# Mutations in a minibinder against a globin

Target globin sequence: MQETLYERLGGIFAIAAIVNHFSDALITNPVVGQHSANKALADWHNNSLANLPGLKWMRTLWVASITGGPYTYVGTKPDASPLGLQNAHARFKITSEEFDAVADELLKTLKIGKVGDKEIQEVMGAFAAHKNEVIAGSKI

Starting binder sequence: MSEKDKIDYEEFKKLSLDELAAEIVKHFKRYAQGGDMEAKRIFFVLFPVLRLKLKNDPKLVQFNN

The predicted pose of the binder on its target:
Amino acid sequence: MQETLYERLGGIFAIAAIVNHFSDALITNPVVGQHSANKALADWHNNSLANLPGLKWMRTLWVASITGGPYTYVGTKPDASPLGLQNAHARFKITSEEFDAVADELLKTLKIGKVGDKEIQEVMGAFAAHKNEVIAGSKI
Amino acid sequence: MSEKDKIDYEEFKKLSLDELAAEIVKHFKRYAQGGDMEAKRIFFVLFPVLRLKLKNDPKLVQFNN
Repeated sequence: MQETLYERLGGIFAIAAIVNHFSDALITNPVVGQHSANKALADWHNNSLANLPGLKWMRTLWVASITGGPYTYVGTKPDASPLGLQNAHARFKITSEEFDAVADELLKTLKIGKVGDKEIQEVMGAFAAHKNEVIAGSKI
Repeated sequence: MSEKDKIDYEEFKKLSLDELAAEIVKHFKRYAQGGDMEAKRIFFVLFPVLRLKLKNDPKLVQFNN
């Protein structure tokens, strides 16, 4: 039986650990964290951390869903578009540079978690496939 | 934490990992989509239990540093 990427990552709790470390690392990331030149990102990371546990769990469900796990992504409100990534990020006006800084943090986290090279490539590929949706708000 | 939160925390620590995940999903959905404030409270008790179990999982010790 061929294992899903979800199973190869170690299931929901391994994904939750990856997301927890990744999300904490973003708080102090110089490009997107508390000292970001992007005022919306800096404001969120300085003033909205009470919402971080919900964001961490939402991210965990997202990863579990797109990797073939038995979980459905739960958004904060109904959205007609798949995943709703453009609407969720539009108000932050995320640039390509900011997206890449987030991707770099995810890559570092996967390496810390000793995720295999094949699985890293698959996760990073899935993450990168959503880049245009995430940065759409900054192109307006 | 309130006294009710502390009681719930000790009870939730007894859940298996699969049971814990199911409880988190249930209460997160009610909180995030329905605005249920009791579900919000419960989610914020369940999430620290999850973190405790992740911290104590020997397969995940690389994240403890």

All structures and outcomes here were predicted computationally, and none was tested experimentally.

1. The starting binder served as the first template. F28L changed a helix 2 phenylalanine that lay against the target's Gly54, Trp57, Met58, Leu61 and Val74. The mutation was predicted to be deleterious and was not kept. The model could not place the variant reliably, perhaps because leucine was too small to cover the broad hydrophobic patch beneath the ring.

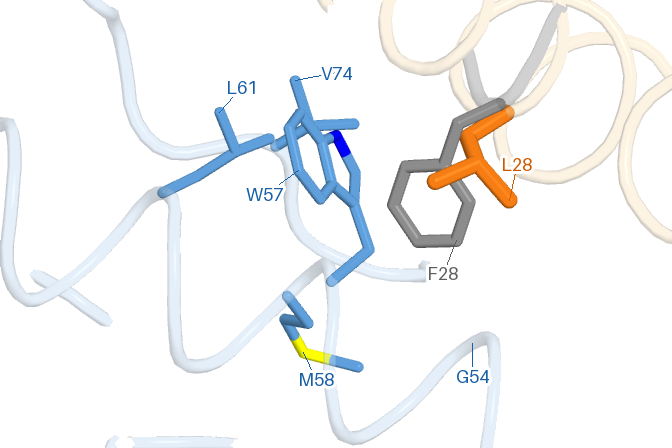
F28L laid onto the template's pose, with the old side chain in gray, the new one in orange, and target Gly54, Trp57, Met58, Leu61 and Val74 in blue. These views use one predicted model apiece and draw its polar contacts as dashes; some don't hold up in repeat predictions, and the text doesn't count them.

2. F44D and Q62Y were made together. In the binder, Phe44 of helix 3 rested on target Pro53, while Gln62 of the C-terminal loop touched target Gly113 and hydrogen-bonded to its backbone. The modelled interface deteriorated, and the template stayed. The binding mode became uncertain, and either a lost nonpolar contact or a disturbed hydrogen bond could have been responsible.

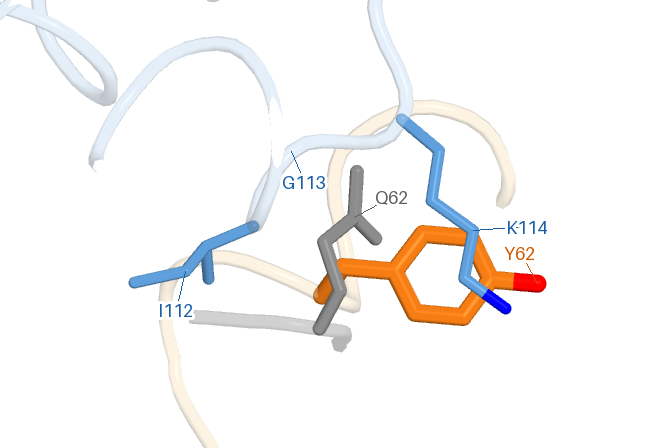
Q62Y with target Ile112, Gly113 and Lys114.

3. This design combined V25F and R51H. The binder's Val25 sat against target Trp57 and Tyr71, and its Arg51 hydrogen-bonded to target Asn20 while lying near the positive charge of target Lys56. By the model, the pair was less likely to bind, and it was dropped. No dependable pose emerged. Phenylalanine may have crowded the target's aromatic residues, but its effect could not be separated from the histidine's.

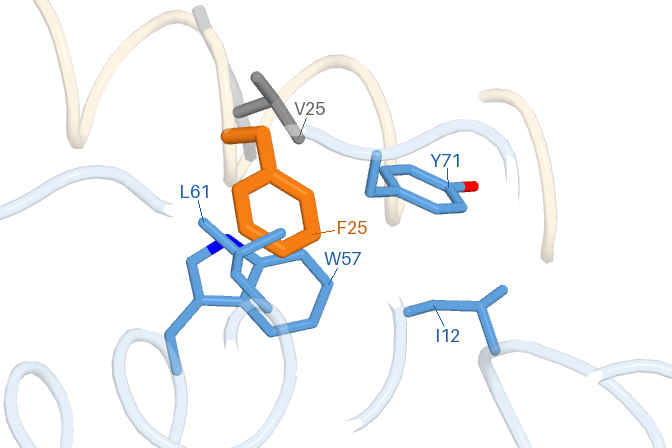
V25F laid onto the template's pose, with target Ile12, Trp57, Leu61 and Tyr71.

4. V61P replaced a loop valine that had no consistent contact with the target. The predicted gain was large, and this design became the template. Pro61 nestled against target Ala14, Ala17, Ile18 and Gly113. Its neighbors adjusted too: Leu60 traded target Ala17 for Phe13, and Phe63 reached target Thr109. Proline restricts the backbone, so it probably held the loop in a suitable shape while adding a nonpolar surface of its own.

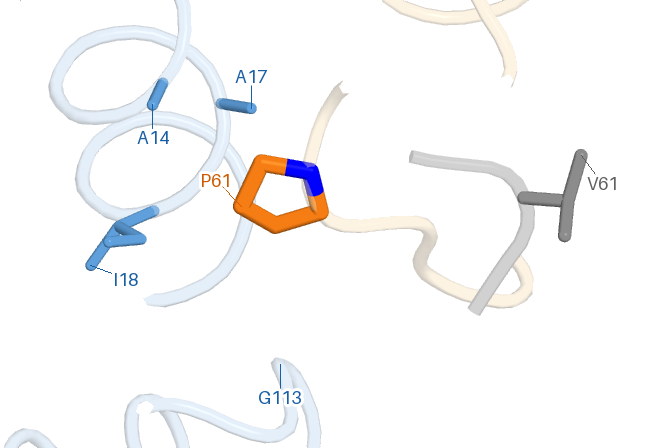
V61P, with the old binder laid onto the new pose, beside target Ala14, Ala17, Ile18 and Gly113.

5. L60P and F63M both fell in that loop. Binder Leu60 touched target Phe13 and Ala14, and binder Phe63 lay among target Ala17, Ile18, His21, Thr109, Ile112 and Gly113. The mutations were predicted to destabilize the complex greatly and were discarded. The binder's position could no longer be assigned with confidence. A second proline may have distorted the loop, or flexible methionine may have filled the ring's site poorly.

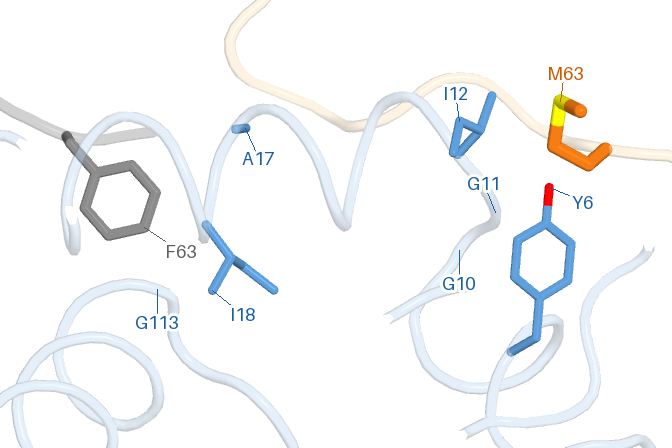
F63M laid onto the template's pose, with target residues including Ile12, Ala17, Ile18 and Gly113.

6. F44K put lysine in place of the binder ring that rested on target Pro53. The modelled interface deteriorated sharply, so the template was retained. Lys44 formed a hydrogen bond to the backbone of target Ala50. Aromatic rings stack well on proline, and a polar bond that competes with water was probably a poor substitute.

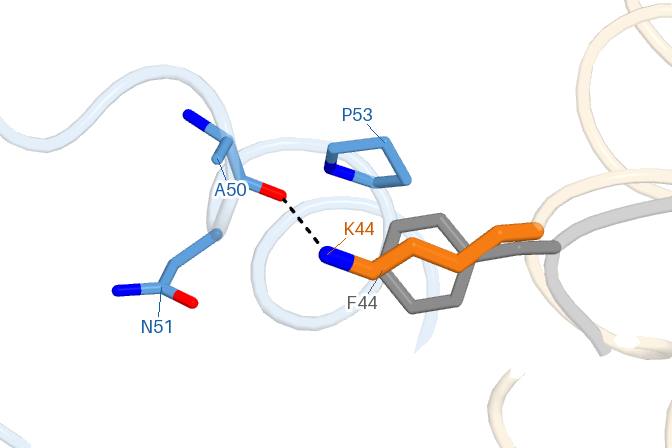
F44K with target Ala50, Asn51 and Pro53.

7. A32H was paired with L60S. Ala32, in the binder's helix 2, only grazed target Val74 and Thr76, whereas Leu60 in its loop leaned on target Phe13 and Ala14. The result was a large predicted loss, and neither mutation was carried forward. The model found no convincing arrangement for the complex. Serine may have given up useful hydrophobic contact, or histidine may have fitted badly beside the target's loop.

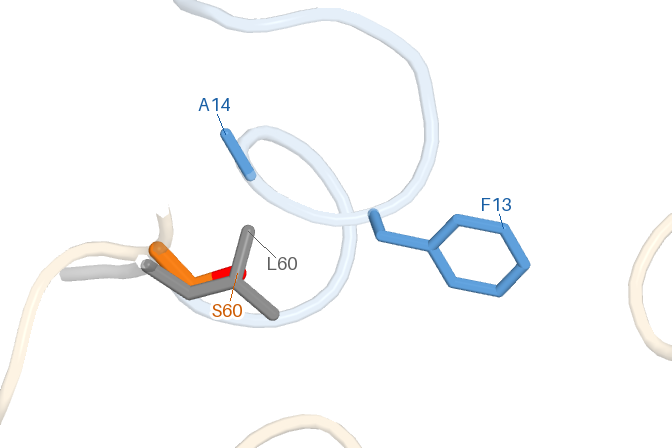
L60S with target Phe13 and Ala14.

8. I24L and Y31W both altered helix 2 of the binder, where Ile24 touched target Trp57 and Tyr31 had no lasting target contact. The modelled interface improved greatly, making this the new template. Leu24 stayed against Trp57, and Trp31 settled on target Gly54. Glycine leaves a helix surface open to a flat ring, which may have suited tryptophan. Leucine could also have fitted Trp57 better, so the credit belonged to the pair.

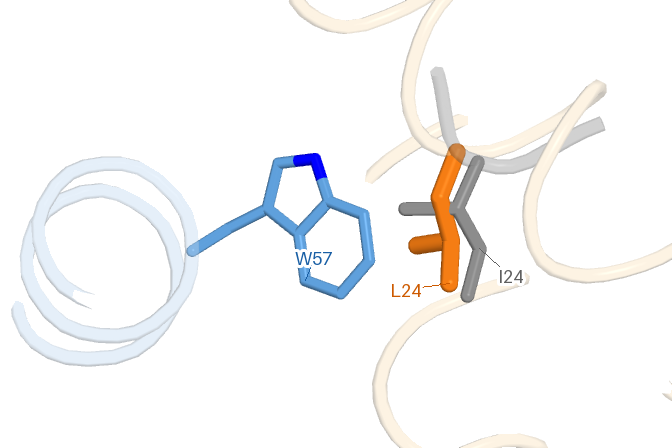
I24L with target Trp57.

9. R51L removed a helix 3 arginine that, in this template, lay near target Lys56 without its earlier hydrogen bond to target Asn20. The mutation was predicted to be beneficial and joined the template. Leu51 only brushed Asn20, so the gain more likely came from relieving repulsion between positive charges than from new packing. Histidine would also have reduced that charge in design 3, but V25F may have masked any benefit.

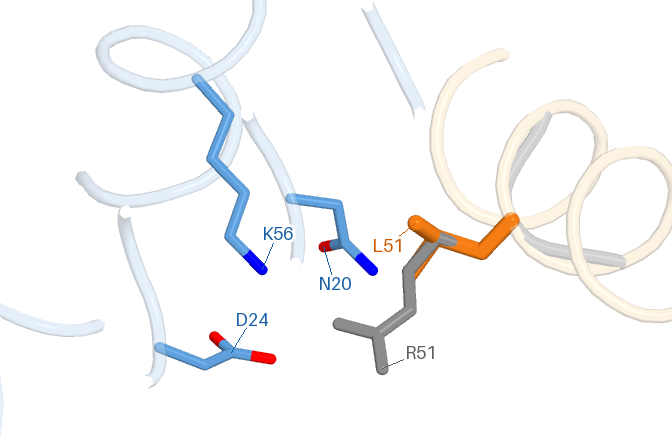
R51L with target Asn20, Asp24 and Lys56.

10. A32V enlarged the binder alanine that lightly touched the target's loop from Val74 to Lys77. It was predicted to be neutral, and the template kept alanine. Val32 made firmer contact with target Val74 and Thr76. There appeared to be room for a small branched side chain, but the extra contact brought no evident advantage.

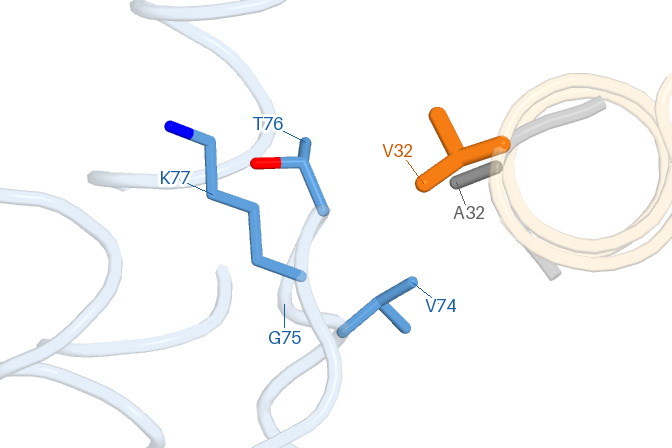
A32V with target Val74, Gly75, Thr76 and Lys77.

11. F44K was made on the updated template, in which Phe44 still lay against target Pro53. It was predicted to destabilize the complex and was rejected. As in design 6, the lysine hydrogen-bonded to the backbone of target Ala50. A loss in both backgrounds strengthened the inference that Pro53 was better served by a nonpolar partner.

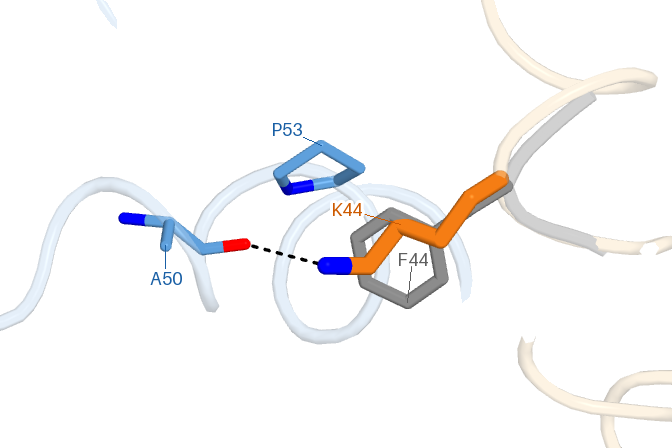
F44K with target Ala50 and Pro53.

12. F47A cut back a helix 3 phenylalanine that contacted target Pro53 and Lys56. This gave a predicted loss, and the template stood. The binder shifted, with Ala47 touching target Pro53 and Trp57 and making a backbone hydrogen bond to the latter. Binder Phe28 left target Gly54 and Trp57 and picked up Tyr73, binder Trp31 gained target Met58 and Thr76, and binder Leu20 lost target Phe13. The ring at position 47 therefore seemed to help seat both helices.

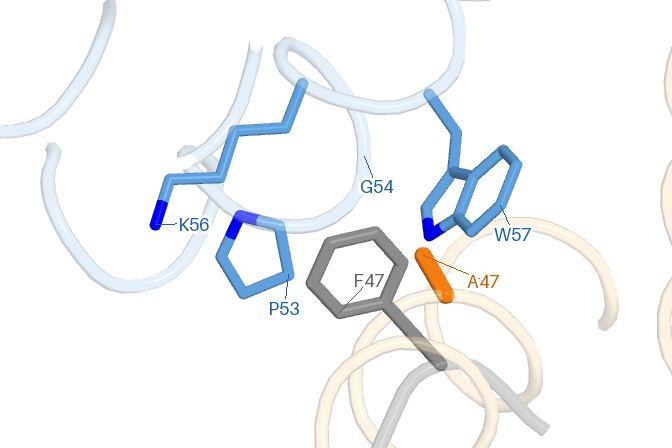
F47A with target Pro53, Gly54, Lys56 and Trp57.

13. V25W exchanged the binder valine beside target Trp57 and Tyr71 for tryptophan. The model judged this design less likely to bind, and it was set aside. Trp25 kept target Tyr71 and reached Leu61, but lost Trp57. Together with design 3, this suggested that a compact side chain fitted here better than an aromatic one.

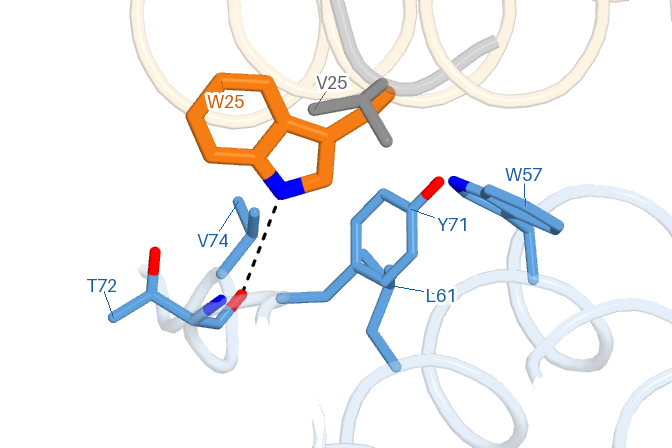
V25W with target Trp57, Leu61, Tyr71, Thr72 and Val74.

14. L17R introduced arginine where a helix 2 leucine touched target Phe13. The modelled interface was about as good as before, and the template did not change. Arg17 still contacted Phe13, which gained binder Lys53 as a partner and lost binder Ala21. The hydrocarbon portion of arginine probably stood in for leucine.

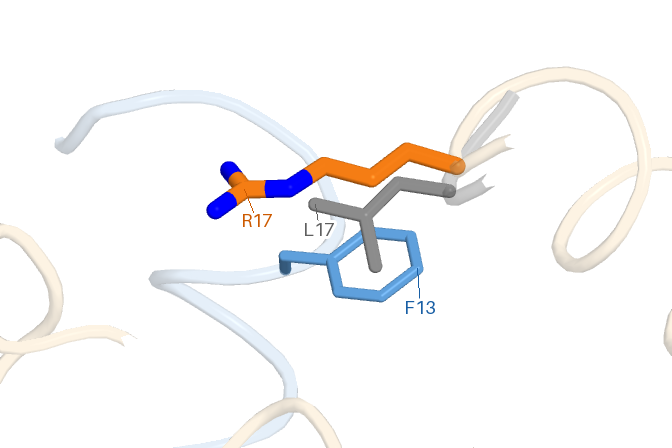
L17R with target Phe13.

15. Q33E placed a negative charge at a helix 2 position where glutamine lay against target Val74. Neither gain nor loss was predicted, so glutamine remained. Glu33 held the same contact, which suggested that the shape shared by the two side chains mattered more than their charge.

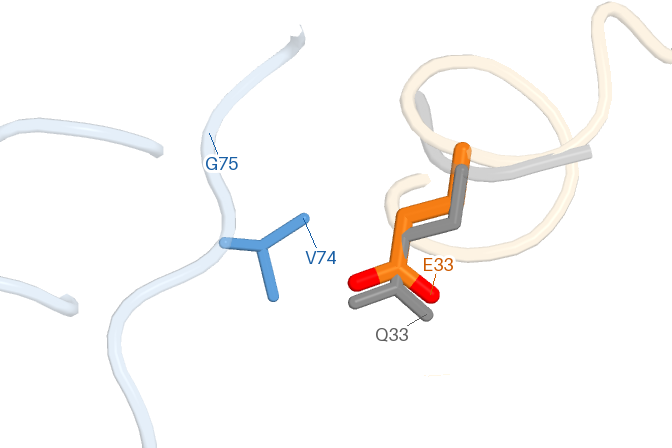
Q33E with target Val74 and Gly75.

16. L24Y substituted tyrosine for the binder leucine resting on target Trp57. It was predicted to be strongly deleterious and was not adopted. With no trustworthy pose, contacts could not explain the result. Isoleucine and leucine had both been accommodated, so the longer ring and its hydroxyl may have been too bulky or too polar for the space.

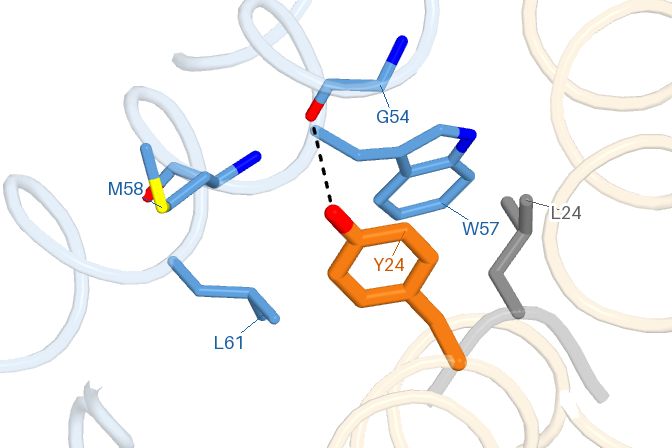
L24Y with target Gly54, Trp57, Met58 and Leu61.

The best overall was design 9, which carried I24L, Y31W, R51L and V61P. It represented a large predicted gain over the start, and its interface was modelled with confidence.

Final binder sequence: MSEKDKIDYEEFKKLSLDELAAELVKHFKRWAQGGDMEAKRIFFVLFPVLLLKLKNDPKLPQFNN

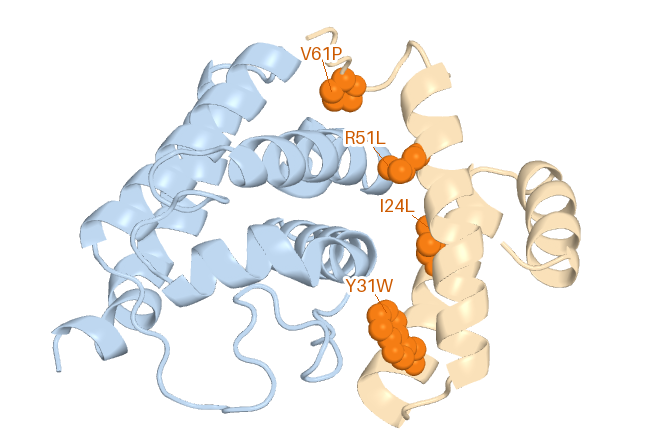
The whole final complex, with the target in pale blue, the binder in pale orange, and the side chains that differ from the start as orange spheres.

The predictions favored a largely hydrophobic binder face. Around target Pro53, Gly54 and Trp57, it was carried by aromatic rings at binder positions 28, 44 and 47, alongside the untested Phe43, with aliphatic side chains at 24 and 25. Trp31 was favored in combination with Leu24. Binder Leu17, Leu20, Ala21, Leu50 and Leu54 gathered around target Phe13. In the binder's loop, the predictions favored proline at 61, with Leu60 beside target Phe13 and Phe63 between the target helices bearing Ile18 and Ile112. Near target Lys56, they preferred uncharged leucine to arginine at binder position 51.

The model tolerated Arg17, Val32 and Glu33 in the binder without rewarding them. It argued against shrinking Phe28 or Phe47, putting a charge at 44, or placing large aromatic residues at 24 or 25. Replacing Leu60, Gln62 or Phe63 also looked risky, although that evidence came only from paired mutations.